The surface this antibody covers is a mostly helical face of subunit IIA of the PTS cellobiose transporter from Aerococcus, where acidic and polar side chains mingle with hydrophobic ones. The binder is an Fv, with residues numbered sequentially along each chain. All structures and binding changes here come from a computer model judging predicted interfaces, not from measurements.

Target sequence, possibly a single domain: MKSSEVQQIAFQIILSSANGKTLAHDAIQLMKEDKFEEAEQKLEESNDAFIEAHNAQTELLQSYAGGEEIVMEIIMVHAQDHLMTGMSYRDMALELLEVYKRLANKD

Starting antibody: VH: EVQLQQSGPELVKPGASVKMSCKASGYTLDDPYVNWVKQSHGKSLEWIGRINTDSDNTFYNQKFKGKATLTVDKSSRTAHMELRSLTSADSALYFCVRIEGRFSTAFEYWGQGTTVTVSS VL: DILLTQSPAILSVSPGERVSFSCRASQSVEFDLHWYQQRTNGSPRLVIKYITKLVSGIPSRFSGSGSGTDFTLSINSVESEDIADYYCQQGLSLPLTFGGGTKLEIK

Predicted structure:
Amino acid sequence: MKSSEVQQIAFQIILSSANGKTLAHDAIQLMKEDKFEEAEQKLEESNDAFIEAHNAQTELLQSYAGGEEIVMEIIMVHAQDHLMTGMSYRDMALELLEVYKRLANKD
Amino acid sequence: EVQLQQSGPELVKPGASVKMSCKASGYTLDDPYVNWVKQSHGKSLEWIGRINTDSDNTFYNQKFKGKATLTVDKSSRTAHMELRSLTSADSALYFCVRIEGRFSTAFEYWGQGTTVTVSS
Amino acid sequence: DILLTQSPAILSVSPGERVSFSCRASQSVEFDLHWYQQRTNGSPRLVIKYITKLVSGIPSRFSGSGSGTDFTLSINSVESEDIADYYCQQGLSLPLTFGGGTKLEIK
């Protein structure tokens, strides 16, 4: 796999991860306003963005497992950081949804 | 409306080879891969492998290495699978399959299948 | 190879009943678990992708759930047109693998 192809995959991961994180952040803001249905919709959109990022990474890993030589680029290392931190952020937003729902019920 | 059109059924003798085709019709597919799946009469599905129609790079399921050969005719963008040294175990329905979009891992598009019958 | 085990081999239910199909993976498949319907003499048709995502044109009575290694396809109220074989498939790791299938019968 050529360096330019690795770079294109890395940019896709970064863009999709950034979008997914933004959507999860928007969901948290909606939770603060007790708009739980809207927050859940944003979290679903966030999940779709992270599936897109995951799929780009999966193609790279499958090519590697298939015996293709992959030229490792520093931008791909950066893309992994975006993906991992973004997914963790979304997972925490899912937990926060349950917390905010319990808080709304106790008030 | 993307359709994957496969070649017709084949009746062949043991030890022979067969070559089947798969061509996309309708609108453009961004995905370069053509995947092949075997369905035995017991209805089990087995992924045979895939070919990148732009680069000719192939990946085979280890079970089918030496049995199947995947190629592409770049002028017509038609994918082919050849099965060699046929036995009754190779009698099955063979699908070509593709994804929608660029990075999906789900098979949205399935050909109608090519039946191979090895007379023994 | 990731083994997908579907159970039971045959489900026999009355029209209008809820039915659930089980798929277990030998290791995590992350998001990459998909469900197909195959009617007699037909090609497989994608019904659920990425565990929970209903494919366009598939009736809303179909749903998917699960995570990690345990996955479920459900039909809320079975109709006669749902008579088919159902397969799960993982898209994460090469070789791509399918479950052995579950046949749905309407008594």

At the start, the light chain lies along the target from Glu44 to Gln62, while the heavy chain meets Gln12 and the stretch from Asn55 to Glu68. Each design edits the baseline, the best design so far.

## Two aromatic positions

What happens with heavy-chain Phe59→Leu/light-chain Tyr50→Trp? Computed binding goes down sharply, and the baseline stays. Phe59 rests against target Gly66, while Tyr50 covers target Ile51 and hydrogen-bonds to Asn55. Leucine gives up a flat ring, and tryptophan trades a hydroxyl for bulk. Either could hurt, but the edited complex is too uncertain to show new contacts.

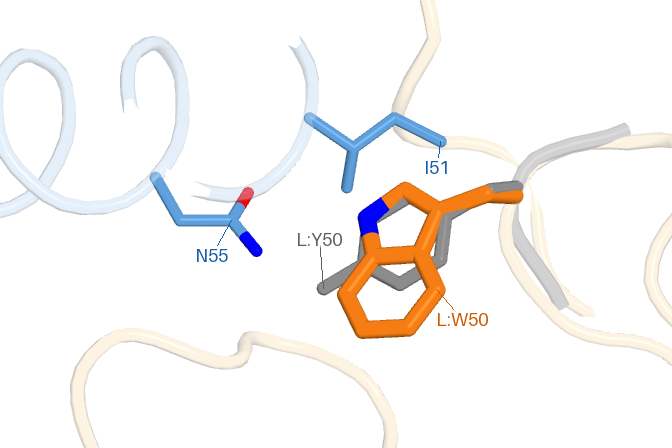
Light-chain Tyr50→Trp is shown beside target Ile51 and Asn55, with the old side chain gray, the new one orange and target residues blue. These views use one predicted model apiece and draw its polar contacts as dashes; the text goes by what most predictions agree on, which may be fewer bonds.

## Neighbors in CDR-L3

How does light-chain Ser93→Asn/Leu94→Tyr fare? It scores far below the baseline and is dropped. Ser93 only grazes target Gln62, whereas Leu94 sits against it. Larger side chains might crowd this spot, though no reliable structure emerges to check that.

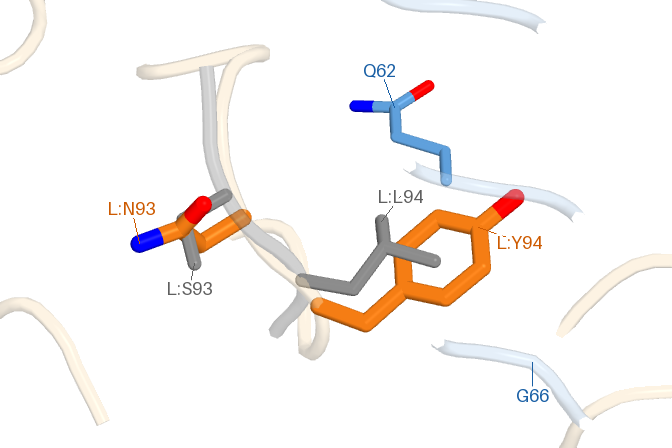
Light-chain Ser93→Asn/Leu94→Tyr is shown with target Gln62 and Gly66.

## Around target Gln62

And light-chain Gly91→Ile/Leu94→Arg? The design falls far below the baseline, which stands. Gly91 hydrogen-bonds to target Gln62 through its backbone. A branched side chain there could distort the loop, while arginine replaces the hydrophobic Leu94 with a charge. With the new placement unresolved, neither edit can be singled out.

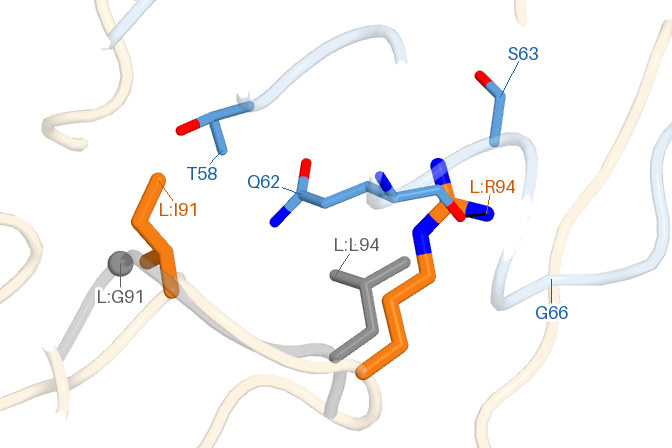
Light-chain Gly91→Ile/Leu94→Arg appears with target Thr58, Gln62, Ser63 and Gly66.

## A glycine in CDR-H3

Does heavy-chain Gly101→Asp matter? Computed binding goes down, so glycine stays. Gly101 has no consistent contact with the target, and the edited complex cannot be modelled dependably, so contacts offer no explanation. The loop may need glycine's conformational freedom.

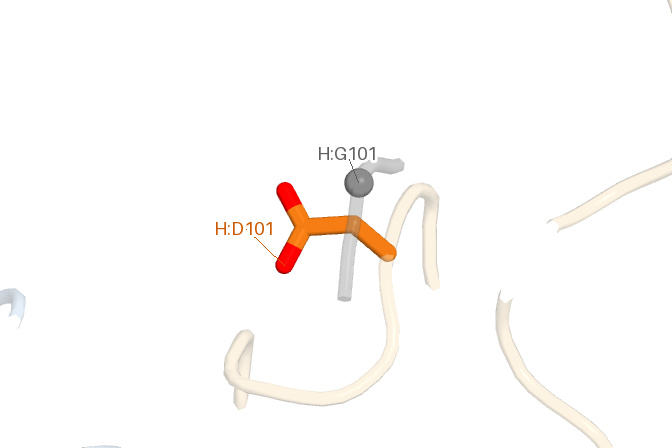
Heavy-chain Gly101→Asp is shown, with no target residue near enough to draw.

## Beside target His54

What comes of light-chain Asp32→Glu/Leu94→Asn? A large drop in computed binding, and neither edit is kept. Asp32 lies against target His54 and hydrogen-bonds to it; glutamate carries that charge farther out. Asparagine makes the Leu94 contact site polar. The new contacts are uncertain, but every design that replaces Leu94 has now lost heavily, which casts suspicion on that change.

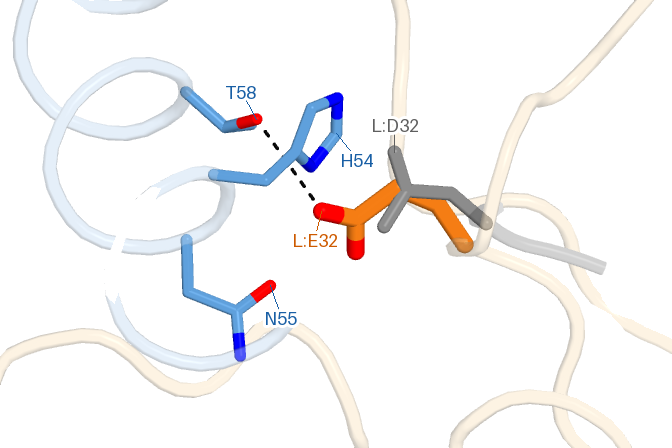
Light-chain Asp32→Glu is shown near target His54, Asn55 and Thr58.

## Adding hydroxyls

What does heavy-chain Phe103→Tyr/light-chain Phe31→Tyr do? It scores about level with the baseline, which is retained. Tyr103 keeps phenylalanine's contacts with target Gln12, Asn55, Ala56 and Glu59 and adds Ile9, but loses a backbone hydrogen bond to Asn55. Tyr31 covers target Ile51, His54 and Met87 as before. The rings appear to do the work, with neither hydroxyl finding a hydrogen bond to the target.

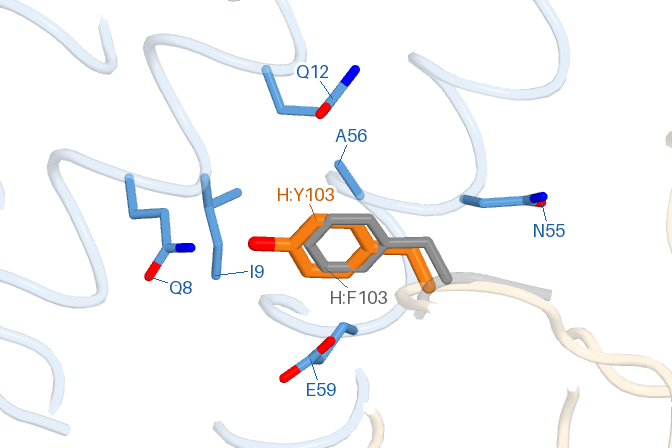
Heavy-chain Phe103→Tyr appears among target Ile9, Gln12, Asn55, Ala56 and Glu59.

## CDR-L2 and CDR-L3 together

Where does light-chain Lys53→Arg/Ser93→Phe land? Below the baseline, so it is set aside. Lys53 forms salt bridges with target Glu44 and Asp48; arginine keeps the charge but spreads it over a broader, flat group. Phenylalanine adds bulk where Ser93 brushes target Gln62. Lacking a trustworthy structure, this pair alone cannot tell us which matters.

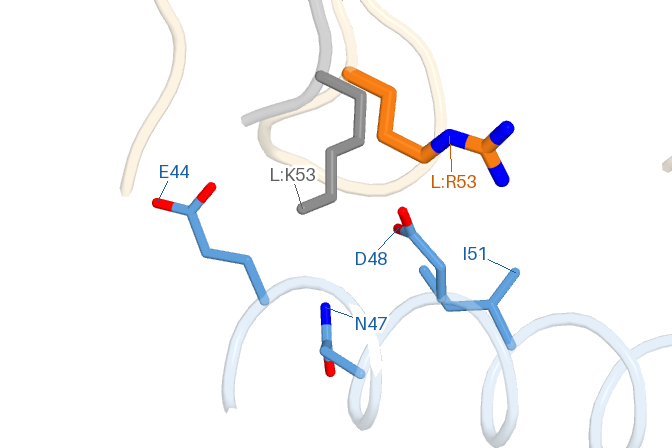
Light-chain Lys53→Arg is shown with target Glu44, Asn47, Asp48 and Ile51.

## Facing the target's glutamates

What about heavy-chain Asn57→Gln/Arg102→Asp? Computed binding goes down steeply, leaving the baseline in place. Asn57 hydrogen-bonds to target Glu68, and Arg102 forms a salt bridge with target Glu59. Aspartate would set acid against acid, and the longer glutamine might overshoot its partner. Both are inferences, since the model settles on no clear arrangement.

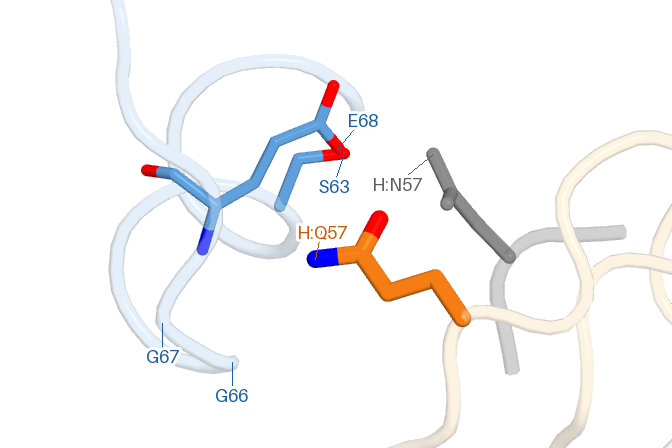
Heavy-chain Asn57→Gln is shown near target Ser63, Gly66, Gly67 and Glu68.

## A ring and an amide

How does heavy-chain Phe103→Tyr/light-chain Asp32→Gln compare? It scores above the baseline, and both edits carry forward. Where Asp32 bonded only to target His54, Gln32 also hydrogen-bonds to Asn55 and Thr58. Its amide has extra reach and can both donate and accept, which suits this polar cluster.

Tyr103 gains target Ile9 but gives up Gln12 and the backbone bond to Asn55, and heavy-chain Asn57 loses its bond to target Glu68. Since Tyr103 brought no gain in its earlier pairing, Gln32 is the likelier contributor, though it is never tested alone.

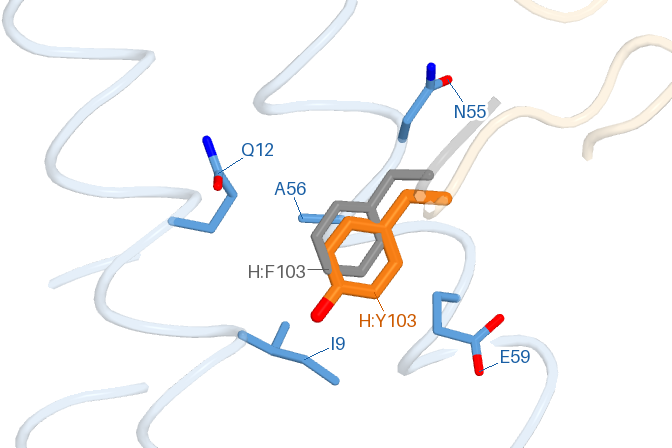
Heavy-chain Phe103→Tyr is shown with target Ile9, Gln12, Asn55, Ala56 and Glu59.

## Heavy-chain position 102

Does heavy-chain Arg102→Phe shift anything? Computed binding holds roughly steady, and the edit is not adopted. In this baseline, Arg102 no longer pairs with target Glu59 and merely skims Glu5. Phenylalanine makes no lasting contact, so there seems little here to lose or gain.

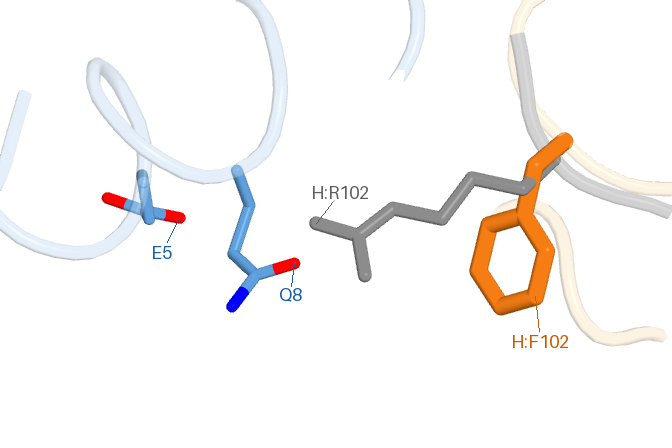
Heavy-chain Arg102→Phe appears near target Glu5 and Gln8.

## Light-chain position 50

What follows from light-chain Tyr50→Glu? The design scores far below the baseline, so tyrosine remains. Its ring covers target Ile51 while it hydrogen-bonds to Asn55. Glutamate's placement is uncertain, but it offers no ring and brings a negative charge to an acidic helix. Together with the earlier tryptophan design, this suggests that the site favors tyrosine's particular shape and hydroxyl.

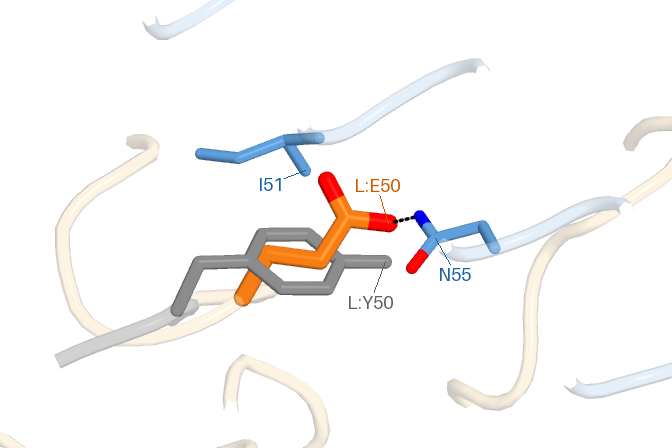
Light-chain Tyr50→Glu is shown beside target Ile51 and Asn55.

## Both third loops

What is the effect of heavy-chain Arg102→Lys/light-chain Gly91→Ala? Computed binding goes up, and this becomes the baseline. Lys102 loses arginine's faint touch on target Glu5, and Ala91 keeps the backbone bond to target Gln62. These contacts do not explain the gain. Alanine might steady the loop without isoleucine's bulk, but the credit belongs to the pair.

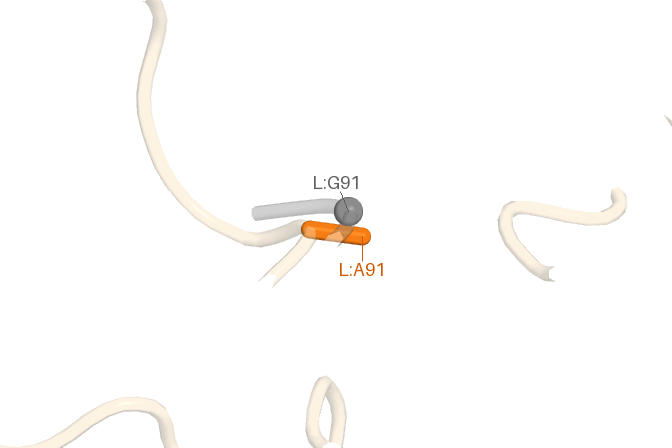
Light-chain Gly91→Ala is shown, with no target residue close enough to include.

## Heavy-chain rings

How does heavy-chain Tyr33→Val/Phe59→His turn out? It scores about the same, so the baseline is unchanged. Valine loses the hydrogen bond that Tyr33 now makes to target Glu59. Histidine still lies against target Gly66, though it lets go of Ala65. Those lost contacts appear dispensable, and a flat ring may be enough over the glycine.

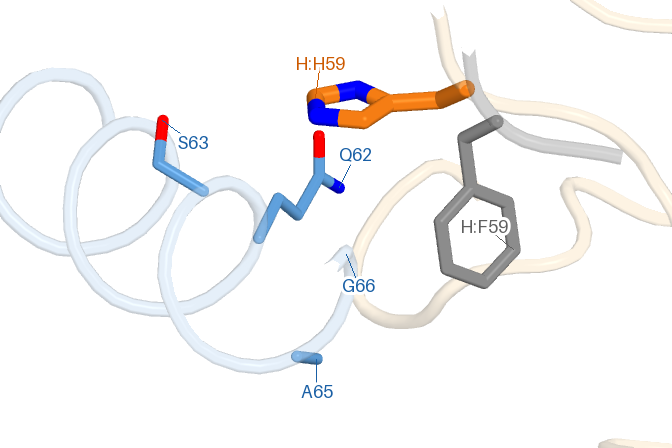
Heavy-chain Phe59→His appears with target Gln62, Ser63, Ala65 and Gly66.

## The base of CDR-H3

And heavy-chain Ile99→Pro? It scores above the baseline and takes its place. Neither residue holds a contact with the target, so the effect is probably indirect, perhaps from proline restricting the loop's shape. Elsewhere, heavy-chain Tyr33 settles against target Glu59 and heavy-chain Asn57 regains its bond to Glu68, while light-chain Lys53 loses its salt bridge with target Glu44.

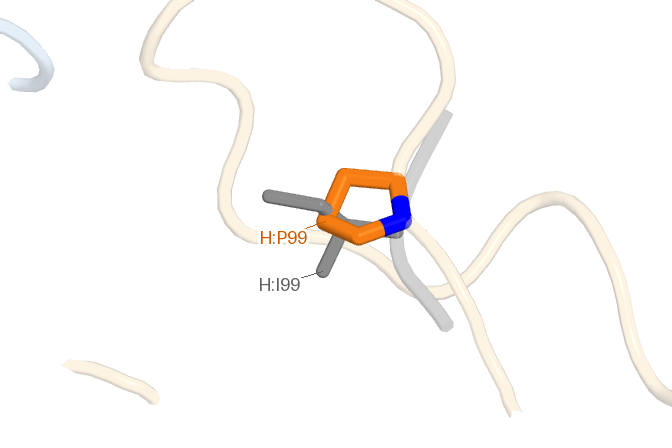
Heavy-chain Ile99→Pro is shown, with no target residue within drawing range.

## Light-chain position 93

What does light-chain Ser93→Phe do alone? Computed binding is essentially unchanged, and serine stays. Either side chain only brushes target Gln62, and the bond from heavy-chain Asn57 to target Glu68 disappears at no evident cost. This points to Lys53→Arg as the likelier liability in their earlier pairing, although the baseline has since changed.

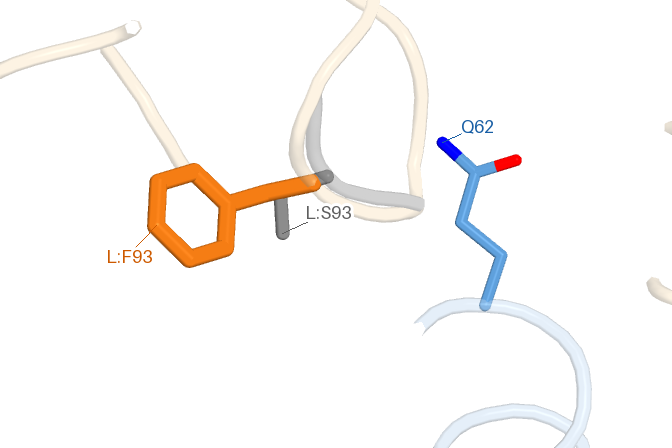
Light-chain Ser93→Phe is shown next to target Gln62.

## A shorter acid and a methionine

Where does heavy-chain Glu108→Asp/light-chain Phe31→Met come out? About even with the baseline, and it is not carried forward. Position 108 has no regular target contact either way. Met31 covers the same target residues as Phe31, namely Phe50, Ile51, His54 and Met87, while heavy-chain Tyr103 loses touch with target Ile9. The patch under position 31 seems to want hydrophobic bulk, with or without a ring.

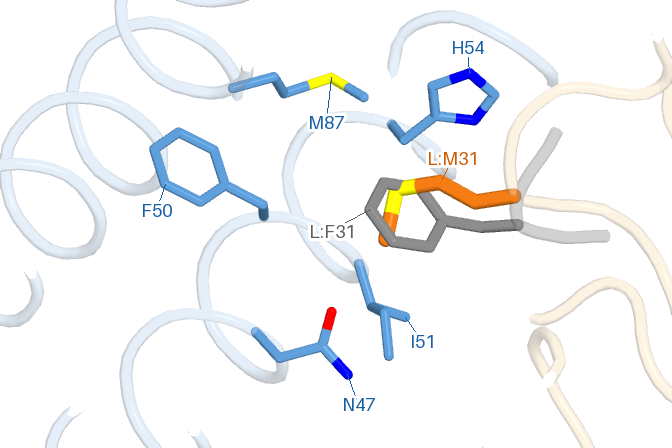
Light-chain Phe31→Met appears among target Asn47, Phe50, Ile51, His54 and Met87.

## Light-chain position 53

How does light-chain Lys53→Tyr fare? Computed binding goes down, so lysine is kept. Lys53 forms a salt bridge with target Asp48 and leans on Ile51. Tyrosine keeps the Ile51 contact, rests against Asp48 and hydrogen-bonds to Asn47 and Asp48, but has no charge. More contacts need not score better. Given the arginine design too, this site seems to favor a positive charge on a slim side chain.

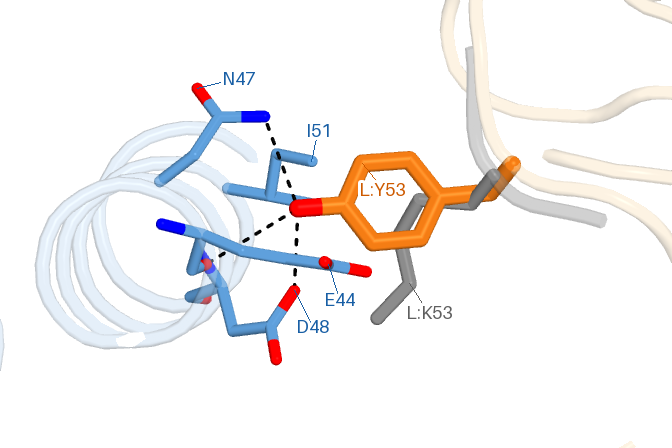
Light-chain Lys53→Tyr is shown with target Glu44, Asn47, Asp48 and Ile51.

## What this target wants

The best design carries heavy-chain Ile99→Pro/Arg102→Lys/Phe103→Tyr and light-chain Asp32→Gln/Gly91→Ala. It scores far above the start, with a confidently predicted interface.

Its sequence: VH: EVQLQQSGPELVKPGASVKMSCKASGYTLDDPYVNWVKQSHGKSLEWIGRINTDSDNTFYNQKFKGKATLTVDKSSRTAHMELRSLTSADSALYFCVRPEGKYSTAFEYWGQGTTVTVSS VL: DILLTQSPAILSVSPGERVSFSCRASQSVEFQLHWYQQRTNGSPRLVIKYITKLVSGIPSRFSGSGSGTDFTLSINSVESEDIADYYCQQALSLPLTFGGGTKLEIK

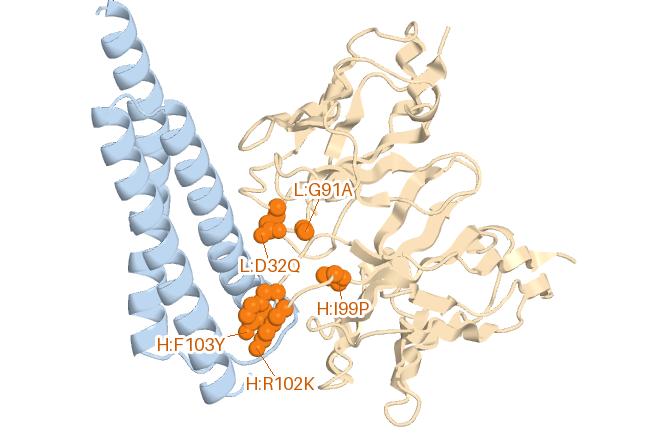
The whole final complex is shown with the target pale blue, the binder pale orange and the side chains that differ from the start as orange spheres.

On the light chain, the predictions favor Tyr50 over target Ile51 and Asn55, Lys53 opposite Asp48, and a large hydrophobic residue at 31. They favor an amide at 32 reaching target His54, Asn55 and Thr58, with light-chain Glu30 also bonding to His54. Target Gln62 is held by the backbone of light-chain residues 91 and 92, by light-chain Leu94 and by heavy-chain Arg50; a small residue at 91 and leucine at 94 look safest.

On the heavy chain, they favor an aromatic ring at 103 against target Asn55, Ala56 and Glu59, a ring at 59 over target Gly66, and Pro99 and Gly101 shaping CDR-H3. Heavy-chain 33 and 108 and light-chain 93 appear more tolerant.

The predictions argue against acids at light-chain 50 and heavy-chain 101, and against replacing light-chain Lys53. On the weaker evidence of paired edits, they also argue against an acid at heavy-chain 102, bulk at light-chain 91, and replacing light-chain Leu94.